# Nanobody substitutions at the surface of a Prevotella YbjN domain-containing protein

The target, a YbjN domain-containing protein from Prevotella: MTNVDLMKEFLSSQGFKYEQDEDNDIFFKYQMRNFIFMGSDNDETFLRLVMPGVFDVTEDNRAGVLEATNAVSVSMKVVKATIVNDNVWLSAELLIDSTPVFDDIIPRVLDILLAAQQEFYKQIN

The starting nanobody (VHH): QVQLQESGGGLVQAGGSLRLSCAASGSIKLNDVTGWYRQAPGKQREFVAISIDGLWFAAGSVKGRFTISRDNAKNTVYLQMNSLEPEDTAVYYCNVDPSEDQYWGQGTQVTVSA

The predicted pose of the binder on its target:
């Protein structure tokens, strides 16, 4: 059973609607926010869950955004805050074992990512 | 106030095509996270498609028939709807979700006749 299969089972068991693309990335909403499970990584030793495009980056705000992403990455475990194509992305990347318990891992990762988004907005303001 | 404006809706026969446009005005840019939702009479608003930084996802019911694209120079996102079915009849809304606050358009009516 692949991590993509486990993720779909988790989402279904929680009653979340989700959409899978042709590369096995899984899009879903949680607490009105957009998330992608990066199944396209095709690496069963890692789990990567992202919040895409949480903040627009412009020439005028880039320096402040870089400071805020750094502050989030320093203060939050598990989370990388990065600029991707003029947007801020928040990523949780975990090395996992061969029998991961998604019912435990995924809710914790989702909450960490949501907290990181809140911390990012605190830093950018 | 942020203004998102959908256009391109109308009446079309089954099997036909329409292209919806979502344009943003004011200080809002249509970023890499822009989506389309629809609401049929008596139903809850449902997800149709979303564009995310070179990725896009479509609901199973429209997969293969609908395509999302964008023109950054015009600050516009498009929904190309092919092989339309009567079940696609709904008000279509665009949504931009760049932060904690979501922005929604007023909607454009699509009616697909048998």
């Amino acid at each position: 059973m692949t991590n993509v299969d486990l993720m779909k089972e988790f989402l279904s068991s929680q009653g979340f609607k989700y959409e899978q693309d042709e590369d096995n990335d899984i899009f879903f909403k949680y607490q009105m926010r957009n998330f992608i499970f990066m199944g396209s990584d095709n690496d069963e030793t890692f789990l990567r869950l992202v919040m895409p495009g949480v903040f627009d980056v412009t020439e005028d705000n880039r320096a402040g955004v870089l400071e805020a992403t750094n502050a989030v990455s320093v203060s939050m475990k598990v989370v990388k805050a990065t600029i991707v194509n003029d947007n801020v992305w928040l990523s949780a990347e975990l090395l996992i074992d061969s029998t991961p318990v998604f019912d435990d891992i995924i809710p914790r990762v989702l909450d960490i990512l949501l907290a990181a988004q809140q911390e990012f907005y605190k830093q950018i303001n | 106030q942020v203004q998102l404006q959908e256009s391109g809706g109308g009446l079309v026969q089954a099997g036909g095509s329409l292209r919806l446009s979502c344009a943003a005005s004011g200080s809002i840019k249509l970023n890499d996270v822009t989506g389309w939702y629809r609401q049929a009479p008596g139903k809850q608003r449902e997800f149709v498609a979303i564009s995310i930084d070179g990725l896009w996802f479509a609901a199973g019911s429209v997969k293969g028939r609908f395509t999302i694209s964008r023109d950054n120079a015009k600050n516009t996102v498009y929904l190309q709807m092919n092989s339309l079915e009567p079940e696609d009849t709904a008000v279509y809304y665009c949504n931009v979700d760049p932060s904690e606050d979501q922005y929604w358009g007023q909607g454009t009516q699509v009616t697909v006749s048998a």

The site lies mainly on the target's strands, where Phe27, Ile36, Pro52 and Trp89 offer a nonpolar surface beside the acidic Glu19, Asp21 and Asp25. The binder's CDR2 and nearby framework cover this area, while CDR3 reaches target Arg33 and the helical Tyr121. Numbering is sequential along each chain and follows no antibody scheme.

All structures and effects on binding are computed, not measured. Each step modifies the reference, meaning the best design up to that point.

## The CDR loops across the site

Step 1 combines D97N, E100Y and D101Q in CDR3 and underperforms the starting design in silico by a wide margin. In the reference, binder Asp97 grazes target Lys29, Met32, Asn34 and Gly53, Glu100 rests against target Arg33 and Tyr121, and Asp101 has no lasting contact. The variant cannot be placed reliably. Removing negative charge near basic target residues may be the cause, but no single substitution can be blamed.

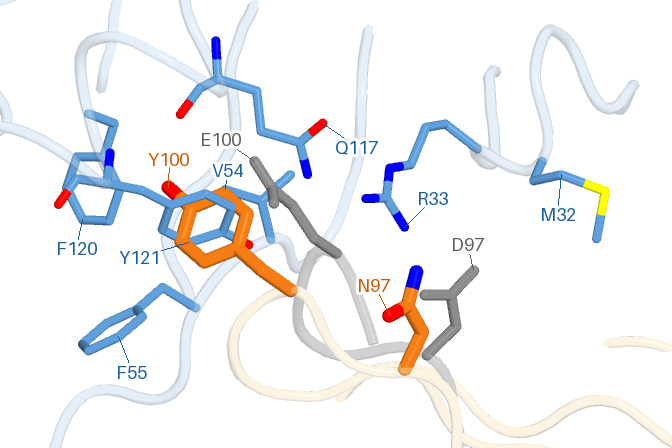
E100Y and D97N are overlaid on the reference pose near target Met32, Arg33 and Tyr121, with old side chains gray, new ones orange and target residues blue. Dashes in these pictures mark polar contacts in a single prediction; the text follows the consensus of the predictions, so the two can differ.

Step 2, I52V in CDR2, is predicted to weaken binding sharply. Binder Ile52 sits against target Phe27, Ile36, Pro52 and Trp89, whereas the valine variant has no dependable pose. Valine is only one carbon smaller, which suggests that this nonpolar patch needs to be closely filled.

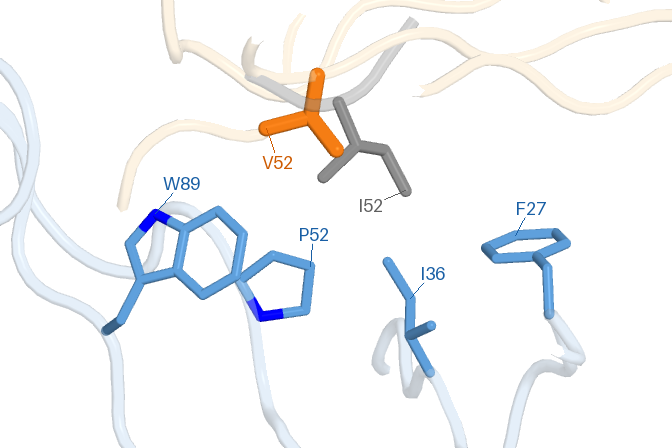
I52V is shown with target Phe27, Ile36, Pro52 and Trp89.

In step 3, K29D (CDR1), A58I (CDR2) and P98A (CDR3) together underperform heavily in silico. Binder Lys29 lightly touches target Asp56, and its replacement puts a like charge there, which probably repels. Ala98 loses proline's light contacts with the target's Gly53–Asp56 loop and Tyr121, while position 58 remains marginal to target Glu19. Elsewhere, binder Asp53 loses its hydrogen bond to target Asn85, and binder Phe57 its packing against Glu19.

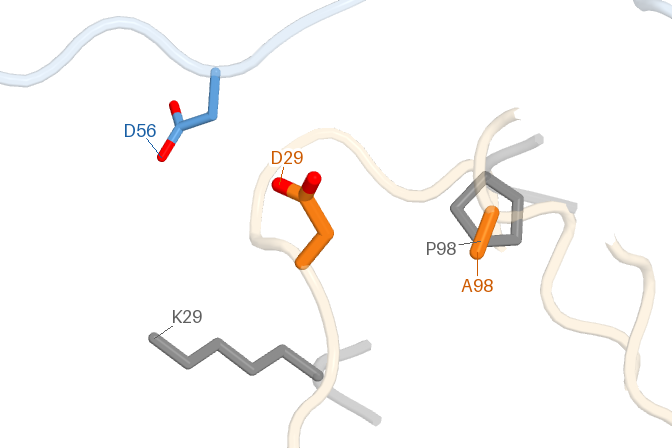
K29D and P98A appear with target Asp56, the old binder laid onto the new pose.

For step 4, L55E in CDR2, the prediction is much weaker binding. Binder Leu55 skirts target Asp21, Asp25 and Ile36, and with glutamate the model finds no convincing complex. A carboxylate beside these aspartates is a likely source of repulsion.

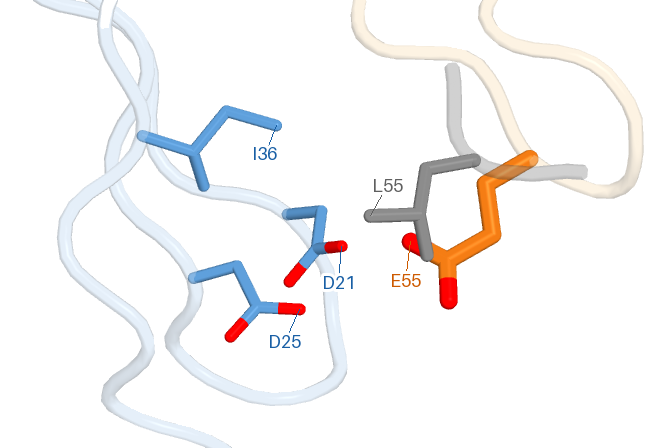
L55E is overlaid on the reference pose beside target Asp21, Asp25 and Ile36.

Step 5, D97E in CDR3, outperforms the reference in silico. Where binder Asp97 makes only glancing contacts, Glu97 forms a salt bridge with target Arg33. The extra methylene appears to carry the same charge within reach of a basic partner. This variant becomes the reference.

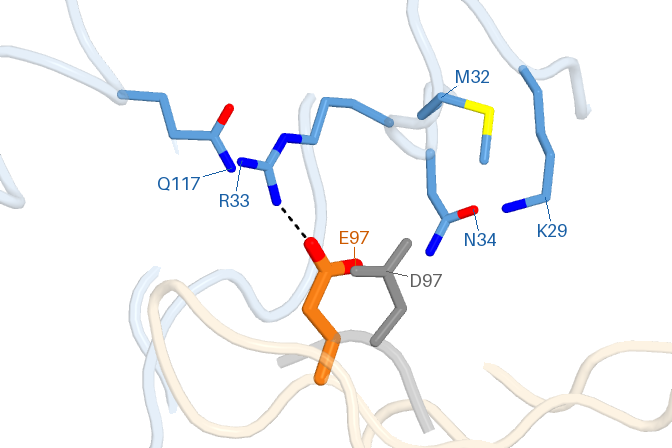
D97E is shown among target Lys29, Met32, Arg33 and Asn34.

Step 6 introduces D53A (CDR2) with P98K and E100G (CDR3), and predicted binding weakens greatly. Binder Ala53 lies against target Pro52 and Trp89 but cannot keep the aspartate's hydrogen bond to Asn85. Lys98 loses the backbone hydrogen bond to target Asp56, and Gly100 gives up both packing against Tyr121 and a hydrogen bond to Asn125. The pose shifts, separating binder Val33 from target Gly53 and binder Tyr37 from target Lys29. New packing by binder Asn31 and Leu55 does not seem to compensate.

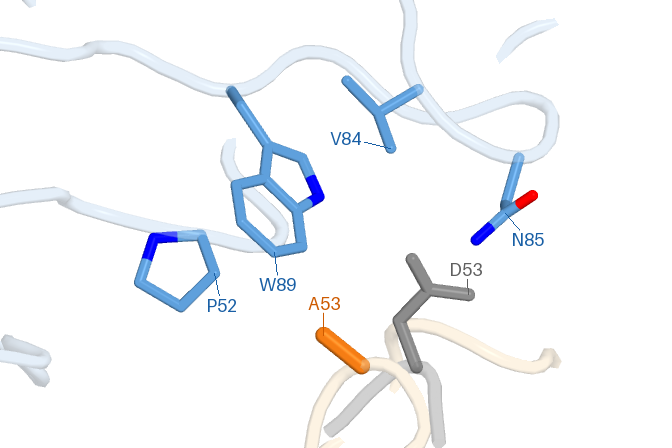
D53A is shown with target Pro52, Val84, Asn85 and Trp89.

In step 7, I28L (CDR1) with D53E and A58S (CDR2) underperforms in silico. Binder Glu53 still meets target Trp89 but lacks the hydrogen bond to Asn85, so the longer acid may fit this spot less well. That effect is not isolated, since Leu28 also loses a faint contact with target Asp56. Ser58, like alanine, only brushes target Glu19.

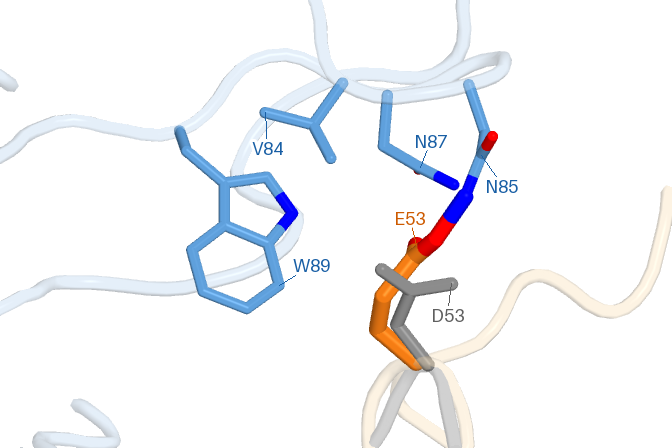
D53E appears beside target Asn85, Asn87 and Trp89.

Step 8 joins V33N (CDR1), I52M (CDR2) and E97H (CDR3), a set predicted to weaken binding severely. In the reference, binder Val33 packs against target Gly53, Ile52 covers the nonpolar patch and Glu97 pairs with target Arg33. No trustworthy pose emerges for the variant. Added polarity, altered shape and lost charge could each contribute.

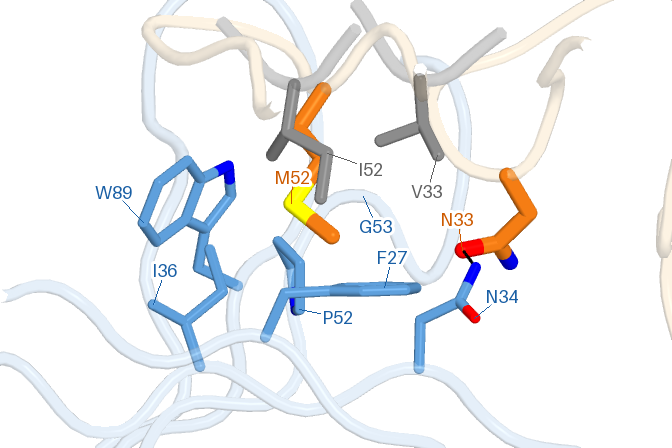
I52M and V33N are shown with target Phe27, Ile36, Pro52, Gly53 and Trp89.

Step 9, comprising K29R and D32I (CDR1) and A58Y (CDR2), is predicted to strengthen binding. Binder Asp32 hydrogen-bonds to target Asn87 but lies close to the like-charged Asp56, whereas Ile32 packs against both. Binder Asp53 now hydrogen-bonds to Asn87. Arg29 trades the lysine's salt bridge to target Asp86 for loose contacts, Tyr58 stays peripheral, and binder Ile52 loses contact with target Ile36. Relief of repulsion at position 32 is a plausible explanation, though it is not tested alone. All three substitutions pass into the reference.

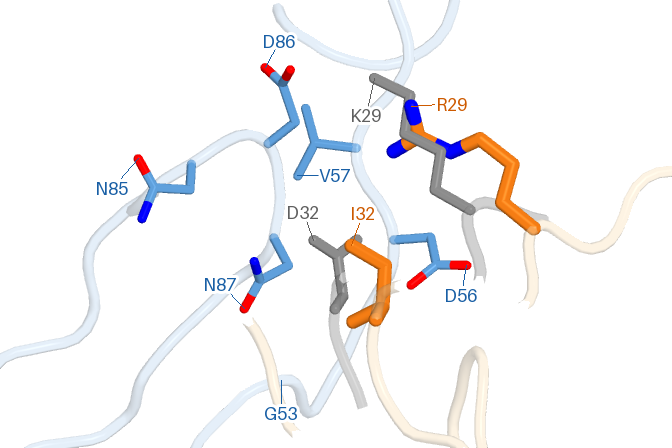
D32I and K29R are shown near target Asp56, Asn85, Asp86 and Asn87.

## The strand face and the neighboring loop

Step 10, F57T in CDR2, underperforms drastically in silico. Binder Phe57 spans target Glu19, Asp21, Asp25, Phe27 and Ile36, and the threonine variant has no reliable placement. A small polar side chain presumably leaves much of this surface uncovered.

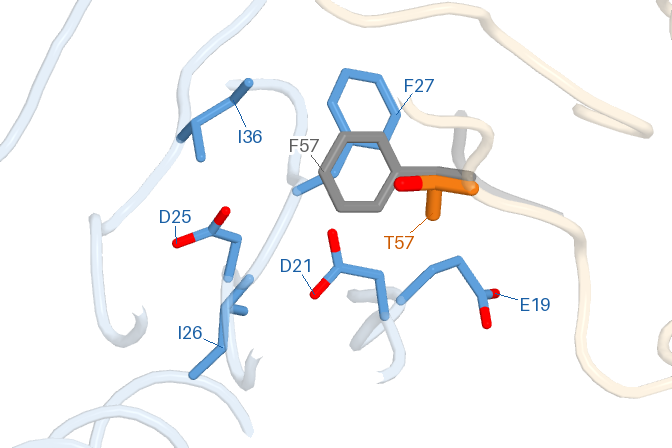
F57T is overlaid on the reference pose with target Glu19, Asp21, Asp25, Phe27 and Ile36.

Step 11, S99G in CDR3, leaves predicted binding essentially unchanged. Binder Ser99 rests on target Phe55, while glycine only skims Val54, Phe55 and Tyr121. The serine side chain seems to contribute little, and the reference stays as it is.

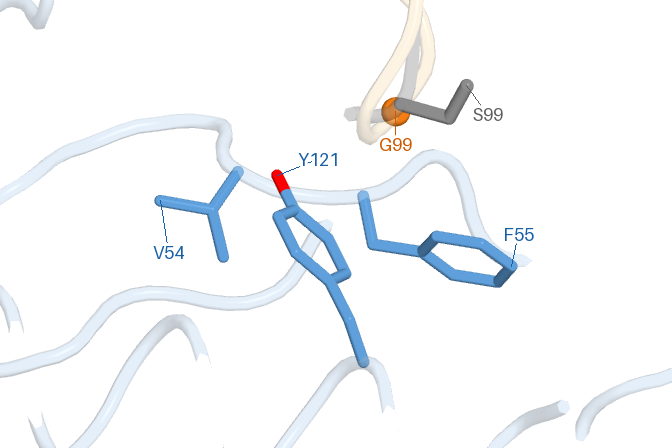
S99G appears with target Val54, Phe55 and Tyr121.

With F57L, step 12, binding is predicted to be far weaker. Leucine keeps the hydrophobic character of binder Phe57, yet the broad contact around target Phe27 gives way to an uncertain pose. Together with the threonine result, this suggests that the size and flat face of the ring matter.

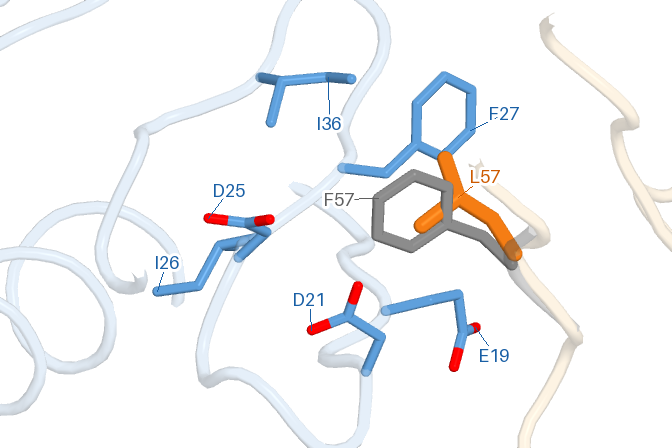
F57L is overlaid on the reference pose near target Glu19, Asp21, Asp25, Phe27 and Ile36.

Step 13, L55Y in CDR2, performs on a par with the reference in silico. Binder Tyr55 packs against target Ile36, Met38 and Trp89, where leucine makes only light contacts. Why the added packing brings no gain is unclear, but the position appears to tolerate bulk better than negative charge. Leu55 is retained.

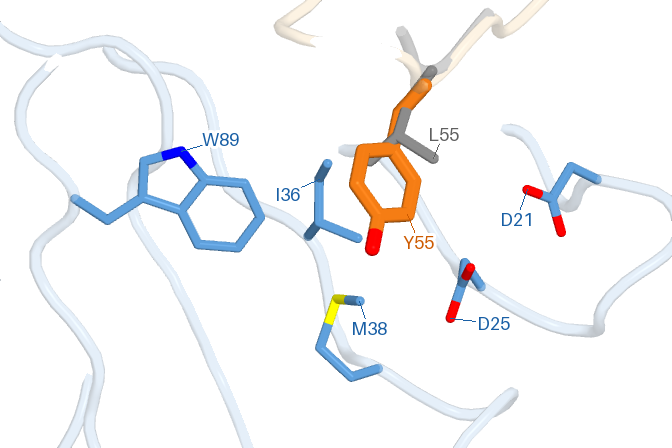
L55Y is shown with target Asp21, Asp25, Ile36, Met38 and Trp89.

## The patch around Phe27

In step 14, I52V and G54R (CDR2) with E100G (CDR3) are predicted to weaken binding. Binder Val52 keeps target Pro52 but exchanges Phe27 for Ile36, and Arg54, like the glycine before it, finds no stable partner. Gly100 keeps its backbone hydrogen bond to target Arg33 and adds one to Val54, but leaves Tyr121. Binder Phe57 gains target Ile26, while hydrogen bonds from binder Asp53 to Asn87 and from binder Gly60 to Glu19 disappear. Valine supports a pose in this background, although its own effect cannot be separated.

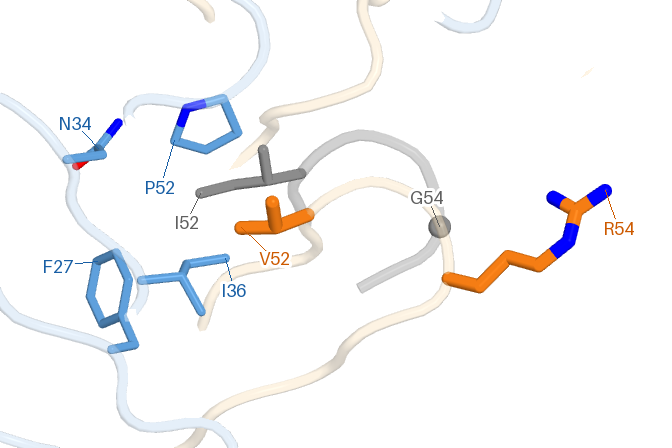
I52V and G54R are shown with target Phe27, Asn34, Ile36 and Pro52.

Step 15, I50L in CDR2, underperforms the reference in silico. Either isomer packs against target Phe27, but with leucine the nearby binder Ile52 loses that ring. The changed branching may disturb how the two side chains share it, and a new backbone hydrogen bond between binder Ser99 and target Tyr121 does not rescue the design.

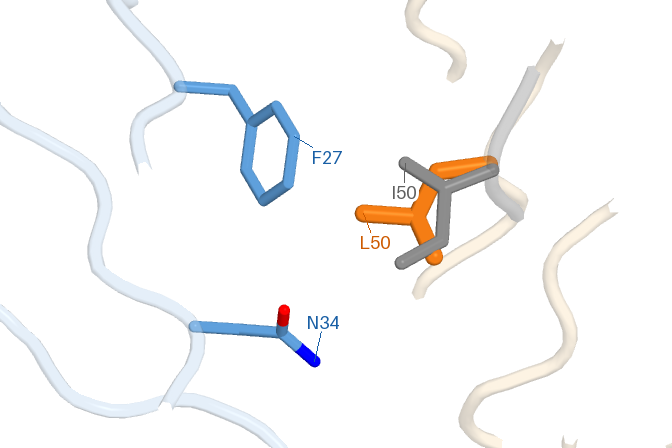
I50L appears beside target Phe27 and Asn34.

Step 16, I52T in CDR2, lowers predicted binding strength. Binder Thr52 only grazes target Ile36 and Pro52, in place of isoleucine's firm contact with Phe27 and Pro52. Although binder Val33 now reaches Pro52, a smaller, more polar residue seems poorly suited to the patch.

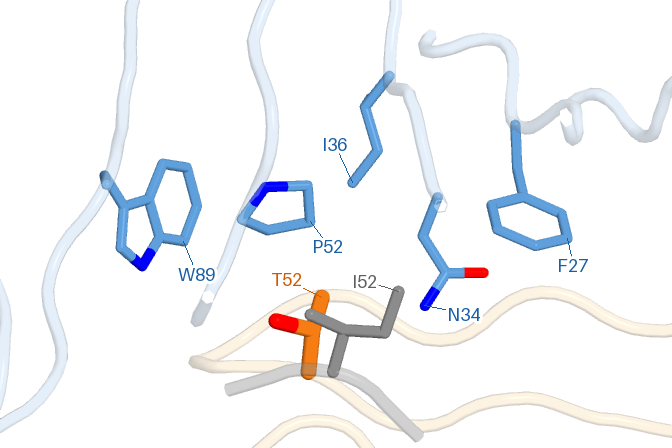
I52T is shown with target Phe27, Ile36, Pro52 and Trp89.

## The interface as a whole

The best design is that of step 9, which carries K29R, D32I, A58Y and D97E. It far outperforms the starting nanobody in silico, and its interface is predicted with confidence. In this model, binder Glu97 forms its salt bridge with target Lys29 rather than Arg33 and also hydrogen-bonds to Asn34.

Its sequence: QVQLQESGGGLVQAGGSLRLSCAASGSIRLNIVTGWYRQAPGKQREFVAISIDGLWFYAGSVKGRFTISRDNAKNTVYLQMNSLEPEDTAVYYCNVEPSEDQYWGQGTQVTVSA

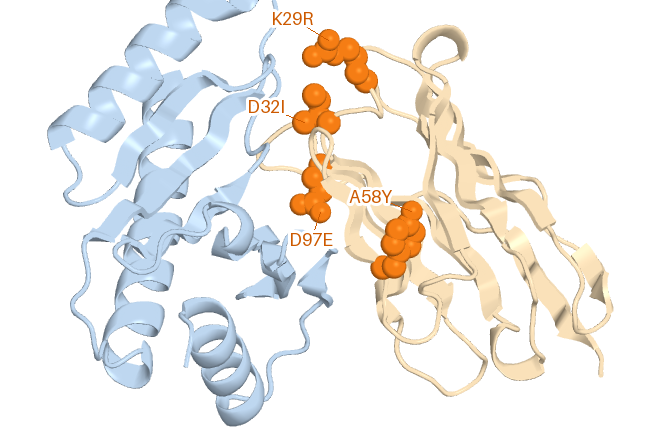
The whole complex is shown with the target pale blue, the binder pale orange and side chains that differ from the start as orange spheres.

The predictions favor a closely fitted nonpolar center in CDR2, with isoleucines at binder positions 50 and 52 and an aromatic ring at 57, all meeting target Phe27. Binder Phe47 extends this surface, and Tyr37, Gly60 and Lys63 add framework hydrogen bonds, though none of these is varied.

Around that center, they favor glutamate at binder position 97, long enough to reach the target's basic residues. With less certainty, because the evidence comes from combined substitutions, they also favor aspartate at 53 for hydrogen bonding to target Asn85 and Asn87, an uncharged packing residue at 32, and keeping Pro98 and Glu100 against target Asp56 and Tyr121. Position 55 tolerates tyrosine and position 99 glycine, without predicted benefit.

The changes to avoid, on these predictions, are shrinking or reshaping the side chains at binder positions 50, 52 and 57, and placing acids near target Asp21 and Asp25 or, probably, Asp56.